# Tuning a nanobody against a flavin reductase-like protein

The target is a bacterial flavin reductase-like domain-containing protein.

Target sequence: MFKKVNIKEVNFNPFTEINDRWMLITPTVEKVNPMTASWGGFGILWHKNVVYTFIRPTRYTFELMEKTEYFTLSFFDEEYRDVLNYCGTKSGHDIDKVKETGLSVVKDDNFIYFEEAEAVYCCKKLCFADLNPSNFLEDEIETFYPKKDYHRMYIGEIVHLIKKIV

Starting nanobody, numbered sequentially rather than by an antibody scheme: QVQLVESGGRLVQTGGSLRLSCAASGDTDSILIMGWFRQAPGKEREFVAAIDRTFGEIYYADSVAGRFTISRDNAKNTVALQMNSLKPEDTAIYYCAALTYNLERGLRNYWGQGTQVTVSS

Here is the predicted structure of the unmutated complex.
Amino acid sequence: MFKKVNIKEVNFNPFTEINDRWMLITPTVEKVNPMTASWGGFGILWHKNVVYTFIRPTRYTFELMEKTEYFTLSFFDEEYRDVLNYCGTKSGHDIDKVKETGLSVVKDDNFIYFEEAEAVYCCKKLCFADLNPSNFLEDEIETFYPKKDYHRMYIGEIVHLIKKIV
Amino acid sequence: QVQLVESGGRLVQTGGSLRLSCAASGDTDSILIMGWFRQAPGKEREFVAAIDRTFGEIYYADSVAGRFTISRDNAKNTVALQMNSLKPEDTAIYYCAALTYNLERGLRNYWGQGTQVTVSS
């Protein structure tokens, strides 16, 4: 069971949580398709608690993110590392990731997430911007884009932070 | 510092197959992406294939998709490019490339010396 918590009262270090523990991005659409991400950000913009979420236009999740106003960022205990590896390496275009991983889907108002999650950031899309290669100030950044599929950044308002009750 | 050494380039006939290999040495733990680029005479260097370290995601240029396969050794210090159904337009010098990151140097690209692939009519 999950409960809403105050985001300012949790210990959350994005440099370890995102980069080392990873997260699942799950758009709120009929076909549930989580995607693992190790890039992102958390901050304050327009006086809102926001997330910065990056998705390449070549990923199936991009198509789904474009269809919805809402998405979640879910964090898991280390026992789910194989699940996160699967969701980061496989495309949902041709497979059902939920079926293949055994994740238990929760549909909660405007949000879709998983019972196995330890914490869930429930987000509403506010804005997007495309990374423009003419604005890259370090030439090596281009190496991340061999197919020229520059990330779209989605800025989302954190509507709720929910955490699993012990 | 990362060093990359390619091998396997040679002359083959149209329709043939060839396997390239690239071995990385030095600070290989800093490698984020390994892959292949090629340069035909009078043309700019172009992307062929890459594999990222974190999730093993694989990328192919449209011109080689379905014909070439990139793979890596479990130790992640060697990548290979299996090239099938070769065409004269695949003739080029093939370069192994790696993108690295560490706090001291930031992002850095490293290149091998290249290996020549020639596809005859």

Every structure and outcome here is a computed prediction, plausible but never checked by experiment.

## The binder loops facing the target helix

Q: The starting design is the first baseline. Its R108, in CDR3, only grazes target E140. What does R to E at position 108 do?

A: The variant is predicted to bind much worse, and the model cannot place it reliably on the target. One possible reason is repulsion, since the replacement puts a negative charge near the acidic target residues E138 and E140.

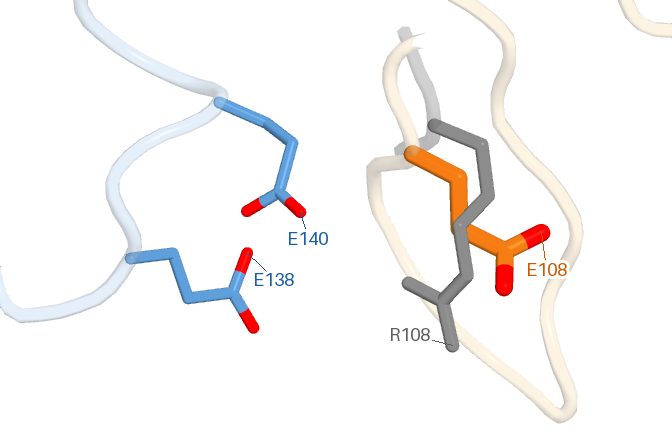
R to E at position 108 near target E138 and E140, with the old side chain in gray, the new one in orange and the target's residues in blue. The close-ups each come from a single predicted structure, whose polar contacts are dashed; the text counts only contacts that most of the models share.

Q: Binder L99, also in CDR3, rests against target T143 and F144. How does L to Q at position 99 fare?

A: Computed binding goes down sharply, and no dependable pose emerges. Leucine's branched, nonpolar side chain probably fits this spot closely, whereas glutamine brings an amide that is costly to bury against an aromatic ring.

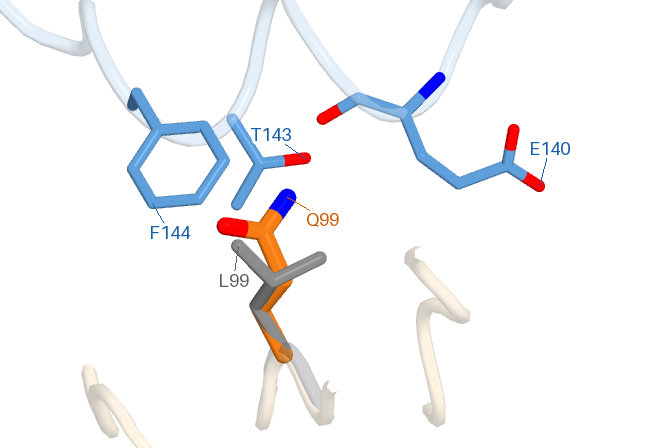
L to Q at position 99, overlaid on the baseline pose, with target E140, T143 and F144.

Q: Binder N109 lies against target T143 and hydrogen-bonds to it. What follows from N to L at position 109?

A: This is a far poorer predicted binder, with an uncertain placement. Leucine is close to asparagine in size, but its side chain cannot form hydrogen bonds, so the lost link to T143 is a likely cause.

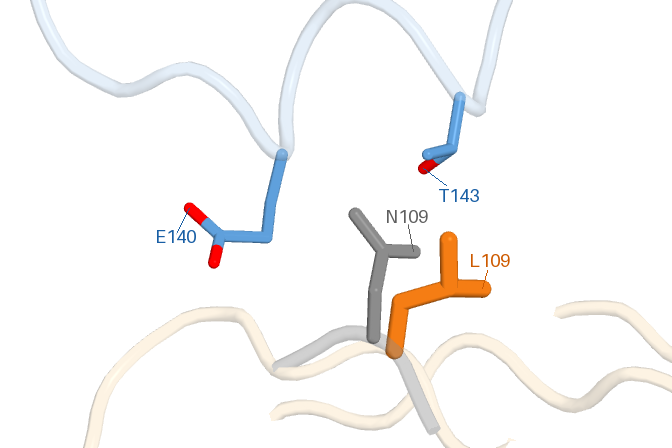
N to L at position 109, with target E140 and T143.

Q: In CDR1, binder L32 leans on target F144. What about L to V at position 32?

A: Predicted binding stays about the same, and the baseline is kept. Valine still reaches F144, which suggests that a smaller nonpolar side chain is enough here.

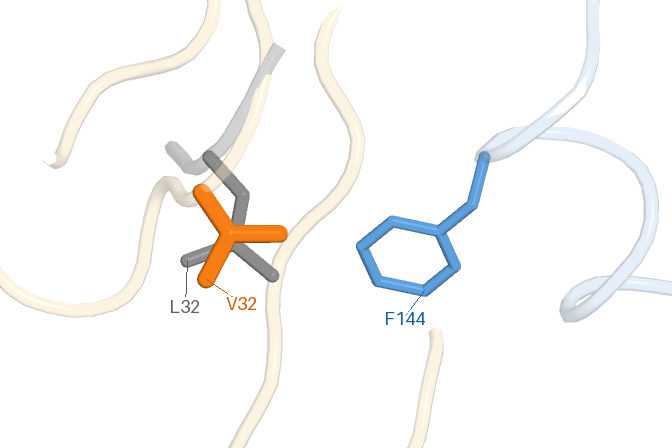
L to V at position 32, with target F144.

## CDR2 and its neighbouring loops

Q: This round combines I to L at position 33, F to I at position 55 and R to K at position 108. Binder I33 contacts target F144, F55 sits against target W22, T36, S38 and G88, and R108 brushes target E140. What is the result?

A: The design is predicted to bind much more weakly and has no trustworthy pose. Each replacement preserves nonpolar character or charge while altering shape, but this round cannot separate their effects.

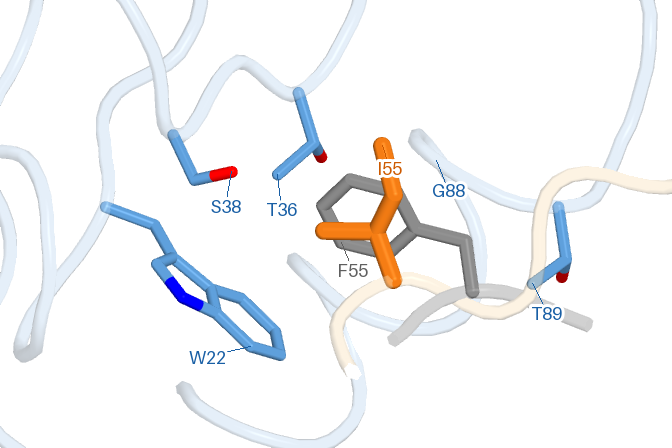
F to I at position 55, with target W22, T36, S38 and G88.

Q: Binder Y59, in CDR2, lies against target P146. What happens with Y to H at position 59?

A: Computed binding is essentially unchanged, so Y59 stays. Histidine contacts target R56 and K147 instead of P146, and the new contacts may simply make up for the old one.

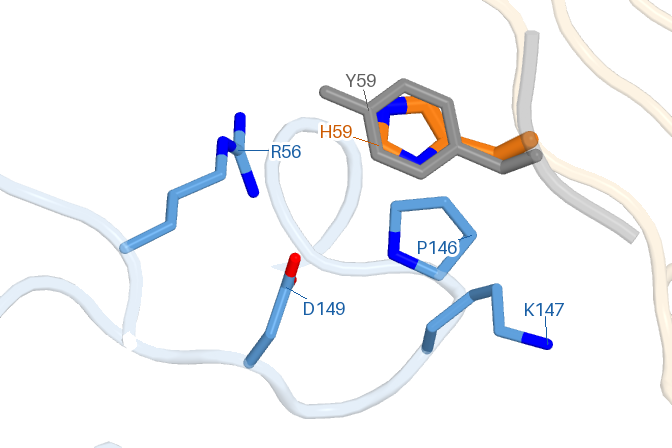
Y to H at position 59, with target R56, P146 and K147.

Q: Starting again from the tyrosine on target P146, how does Y to D at position 59 compare?

A: It is predicted to bind worse, and its pose is in doubt. Although target R56 and K147 offer positive charge nearby, aspartate may be too short to replace the ring's packing, or may be repelled by target D149.

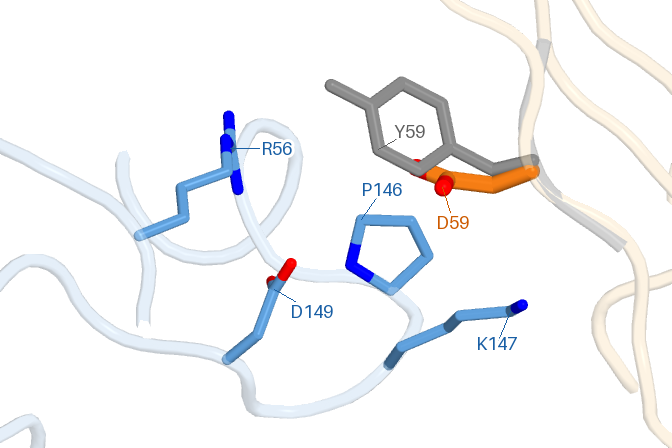
Y to D at position 59, with target R56, P146, K147 and D149.

Q: Binder R108 has only its faint contact with target E140. What comes of R to G at position 108?

A: Computed binding goes down steeply, with no clear placement on the target. Glycine adds no negative charge, so repulsion cannot be the whole story at this position. The contacts do not explain the loss, but arginine may support the shape of CDR3 or complement the acidic surface from a distance.

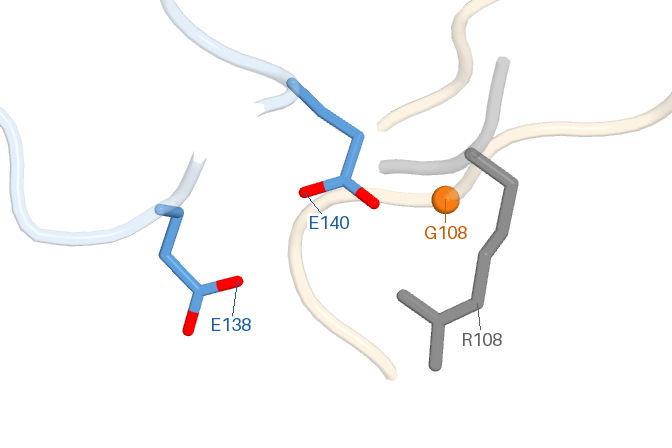
R to G at position 108, with target E138 and E140.

Q: Next come I to W at position 33, F to W at position 55 and L to Y at position 107. Binder I33 meets target F144, F55 covers the target's W22 patch, and L107 rests on target E138, E140, I141 and F144. How do the larger rings fare?

A: The result is a much poorer predicted binder that the model cannot position with confidence. Crowding is plausible, though no single replacement can be blamed.

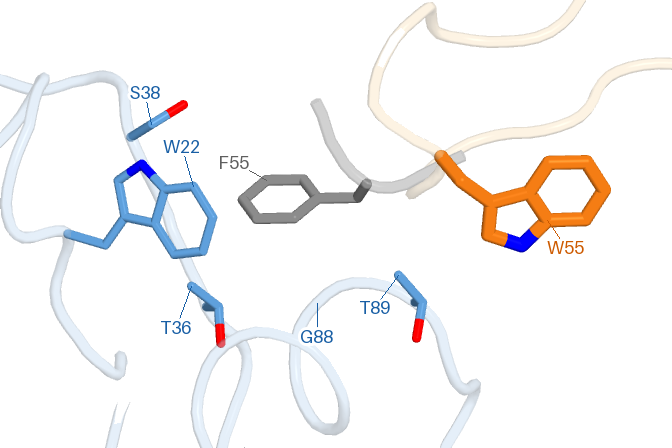
F to W at position 55, overlaid on the baseline pose, with target W22, T36, S38 and G88.

Q: What does F to I at position 55 do alone, given that the phenylalanine contacts target W22, T36, S38 and G88?

A: The variant is predicted to bind far worse, without a reliable pose. This replacement could therefore account for the earlier loss when it accompanied L33 and K108. Nonpolar character is apparently not enough, and isoleucine's branching next to the backbone may suit this loop poorly.

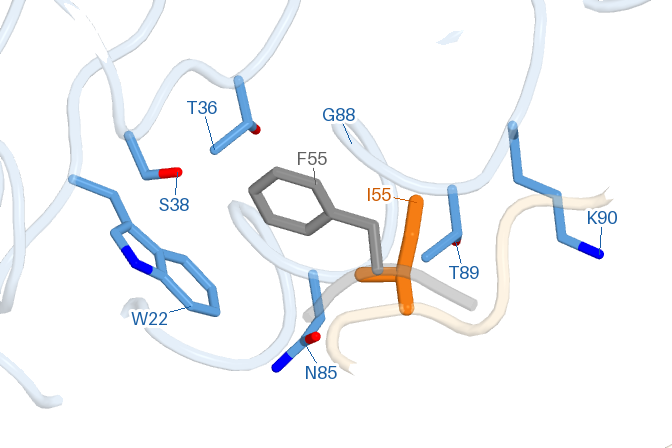
F to I at position 55, overlaid on the baseline pose, with target W22, T36, S38 and G88.

Q: Binder Y59 still sits on target P146. What about Y to Q at position 59?

A: This design is predicted to bind better and becomes the baseline. Glutamine keeps the P146 contact, and the binder's framework residue F47 now also lies against target K147. A neutral side chain that is slimmer than a ring and longer than aspartate may let this target loop settle closer.

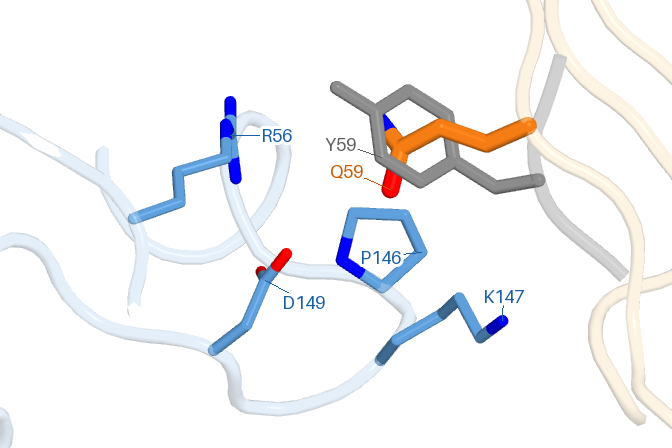
Y to Q at position 59, with target R56, P146, K147 and D149.

## The target's W22, R59 and T143 patches

Q: The baseline, now carrying Q59, receives F to N at position 55, G to A at position 56 and N to D at position 109. Binder F55 contacts target W22, T36, A37 and G88, G56 skims target T89, and N109 hydrogen-bonds to target T143. What happens?

A: Computed binding goes down a long way, and the pose becomes uncertain. Alanine could restrict a turn that needs glycine, and aspartate lacks asparagine's side-chain hydrogen-bond donor, but the cause is unresolved.

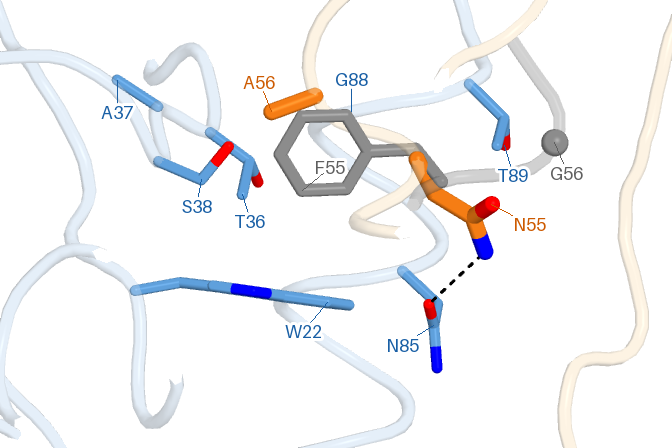
F to N at position 55 and G to A at position 56, with target W22, S38, G88 and T89.

Q: Binder E57 forms a salt bridge with target R59, L99 contacts target T143 and F144, and N109 bonds to T143. How do E to D at position 57, L to T at position 99 and N to Y at position 109 fare together?

A: The combination is predicted to bind much more weakly, with no convincing placement. Positions 99 and 109 have each proved sensitive alone, so they are suspects, but the shorter acid at 57 could also contribute.

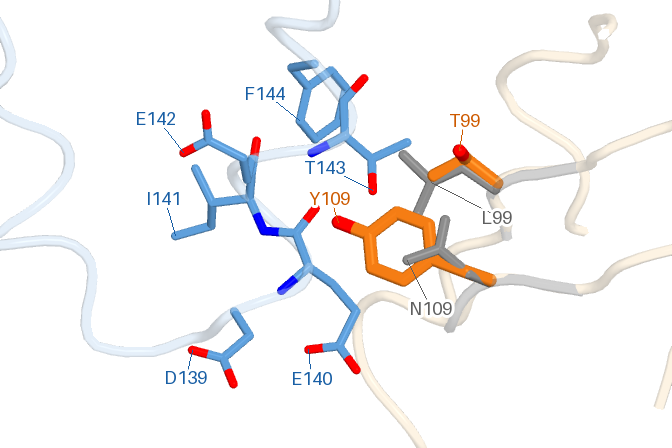
L to T at position 99 and N to Y at position 109, overlaid on the baseline pose, with target E140, T143 and F144.

Q: Binder L99 lies against target T143 and F144. What does L to Y at position 99 bring?

A: It gives a far poorer predicted binder, for which the model finds no firm pose. A ring might have stacked on F144, but with glutamine also disfavored, the site seems to need leucine's size as well as its nonpolar surface.

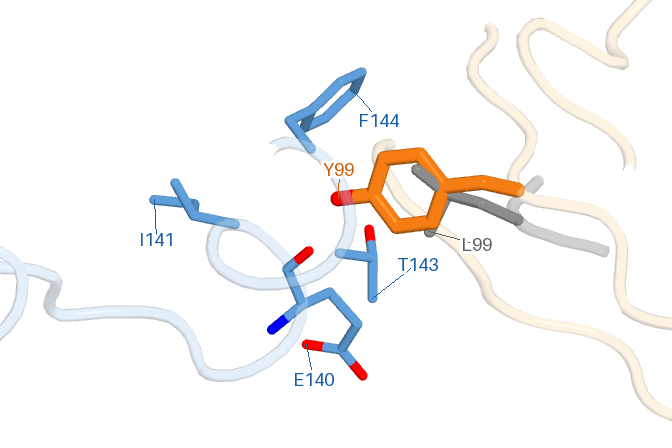
L to Y at position 99, with target E140, I141, T143 and F144.

Q: This round makes T to I at position 54, F to N at position 55 and E to Y at position 57. Binder T54 rests on target W22, F55 on target W22, T36, A37 and G88, and E57 pairs with target R59. What is the outcome?

A: Computed binding goes up, and all three replacements enter the baseline. I54 only brushes W22, N55 hydrogen-bonds to target S38, and Y57 lies against target R56 and R59. Elsewhere, binder I33 gains contact with target T143.

A specific hydrogen bond may compensate for the lost phenylalanine packing, though the credit belongs to the set. N55 also appeared in a much poorer predicted binder, so the accompanying replacements evidently matter.

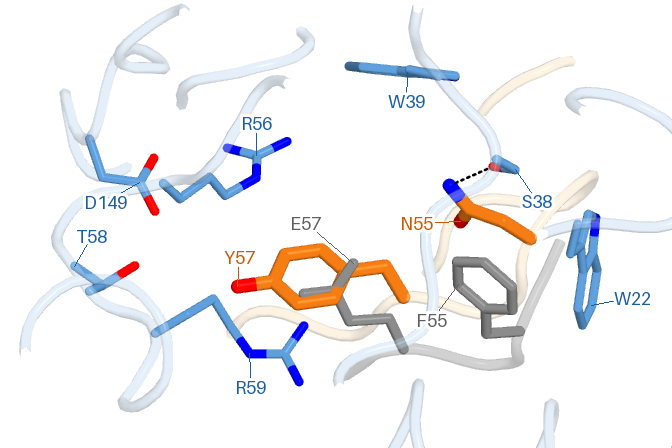
F to N at position 55 and E to Y at position 57, with target W22, S38, R56 and R59.

## The target helix and the arginine pair

Q: Binder I33 now rests on target T143 and F144. What follows from I to Q at position 33?

A: The variant is predicted to bind worse, so isoleucine stays. Glutamine makes only glancing contact with those residues, suggesting that a compact nonpolar side chain fills the space better.

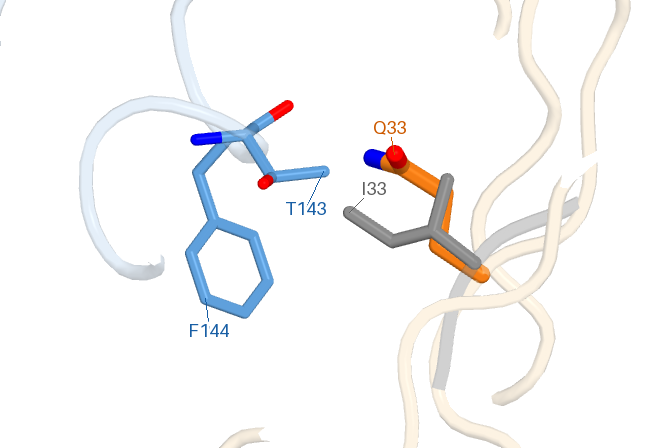
I to Q at position 33, with target T143 and F144.

Q: Binder Y57 lies against target R56 and R59. What does restoring glutamate, Y to E at position 57, do?

A: Computed binding hardly moves, and the baseline keeps Y57. Glutamate forms a salt bridge with target R56, so the arginines seem to accept either a ring or an opposite charge. The earlier gain therefore probably owes more to I54, N55 or both.

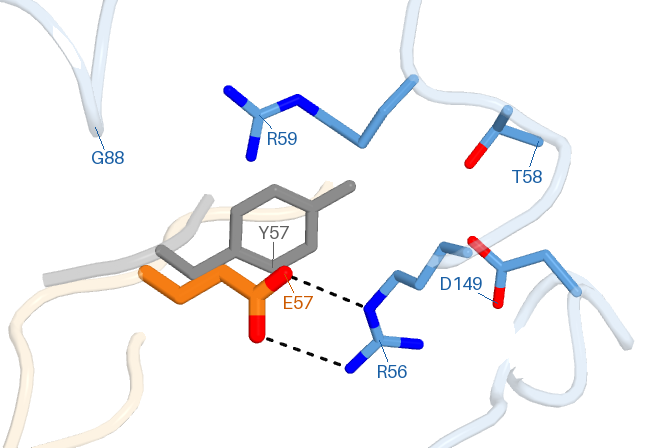
Y to E at position 57, with target R56, R59 and D149.

Q: Binder G106, in CDR3, has no lasting contact with the target. How does G to K at position 106 fare?

A: The design is predicted to bind more tightly and becomes the baseline. Lysine only grazes target E138, but the neighbouring binder L107 gains a backbone hydrogen bond to that residue. Replacing glycine may steady the loop, and the positive charge may suit the acidic surface.

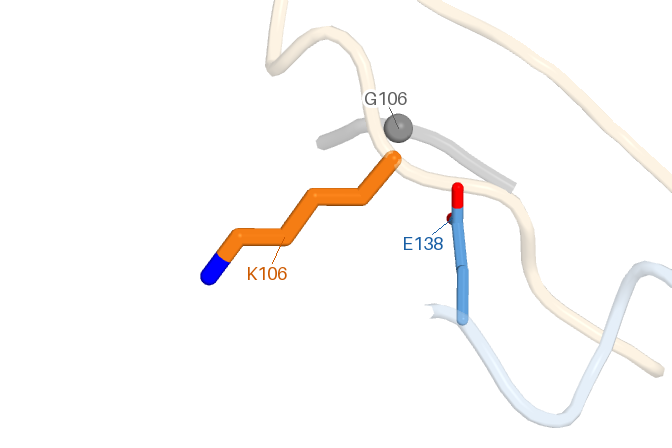
G to K at position 106, with target E138.

## What this target wants from a binder

The best design overall carries I54, N55, Y57, Q59 and K106. It is predicted to bind far better than the starting nanobody, and its interface is modelled with confidence.

Final sequence: QVQLVESGGRLVQTGGSLRLSCAASGDTDSILIMGWFRQAPGKEREFVAAIDRINGYIQYADSVAGRFTISRDNAKNTVALQMNSLKPEDTAIYYCAALTYNLERKLRNYWGQGTQVTVSS

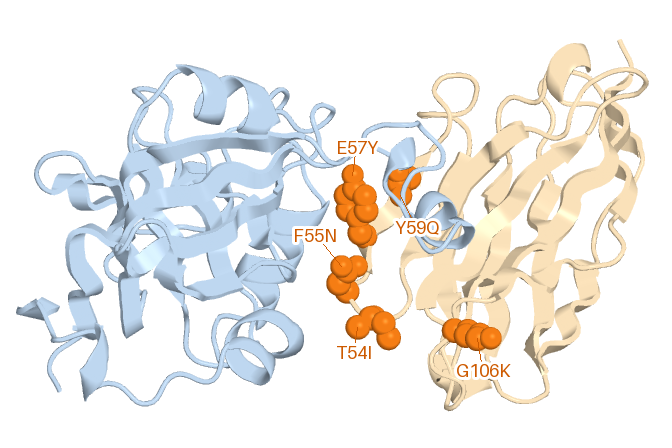
The whole final complex, with the target in pale blue, the binder in pale orange and the side chains that differ from the start as orange spheres.

Around target T143 and F144, the predictions favor closely fitting nonpolar side chains, binder I33 and L99, together with the hydrogen bond from N109. Along the acidic stretch at target E138 and E140, they favor binder K106 and R108 flanking L107, which also contacts target I141.

In CDR2, they favor N55 bonding to target S38, in the company of I54, and either tyrosine or glutamate at 57 facing target R56 and R59. Neutral Q59 suits target P146. The binder's framework, never varied here, also holds that loop: F47 lies against target P146 and K147, while Y60 makes a backbone hydrogen bond and D62 a salt bridge to K147.

The predictions argue against glutamine at binder position 33 or 99, tyrosine at 99, isoleucine at 55, aspartate at 59 and leucine at 109. They also argue against glutamate or glycine at 108, where arginine seems to matter far more than its faint contact suggests.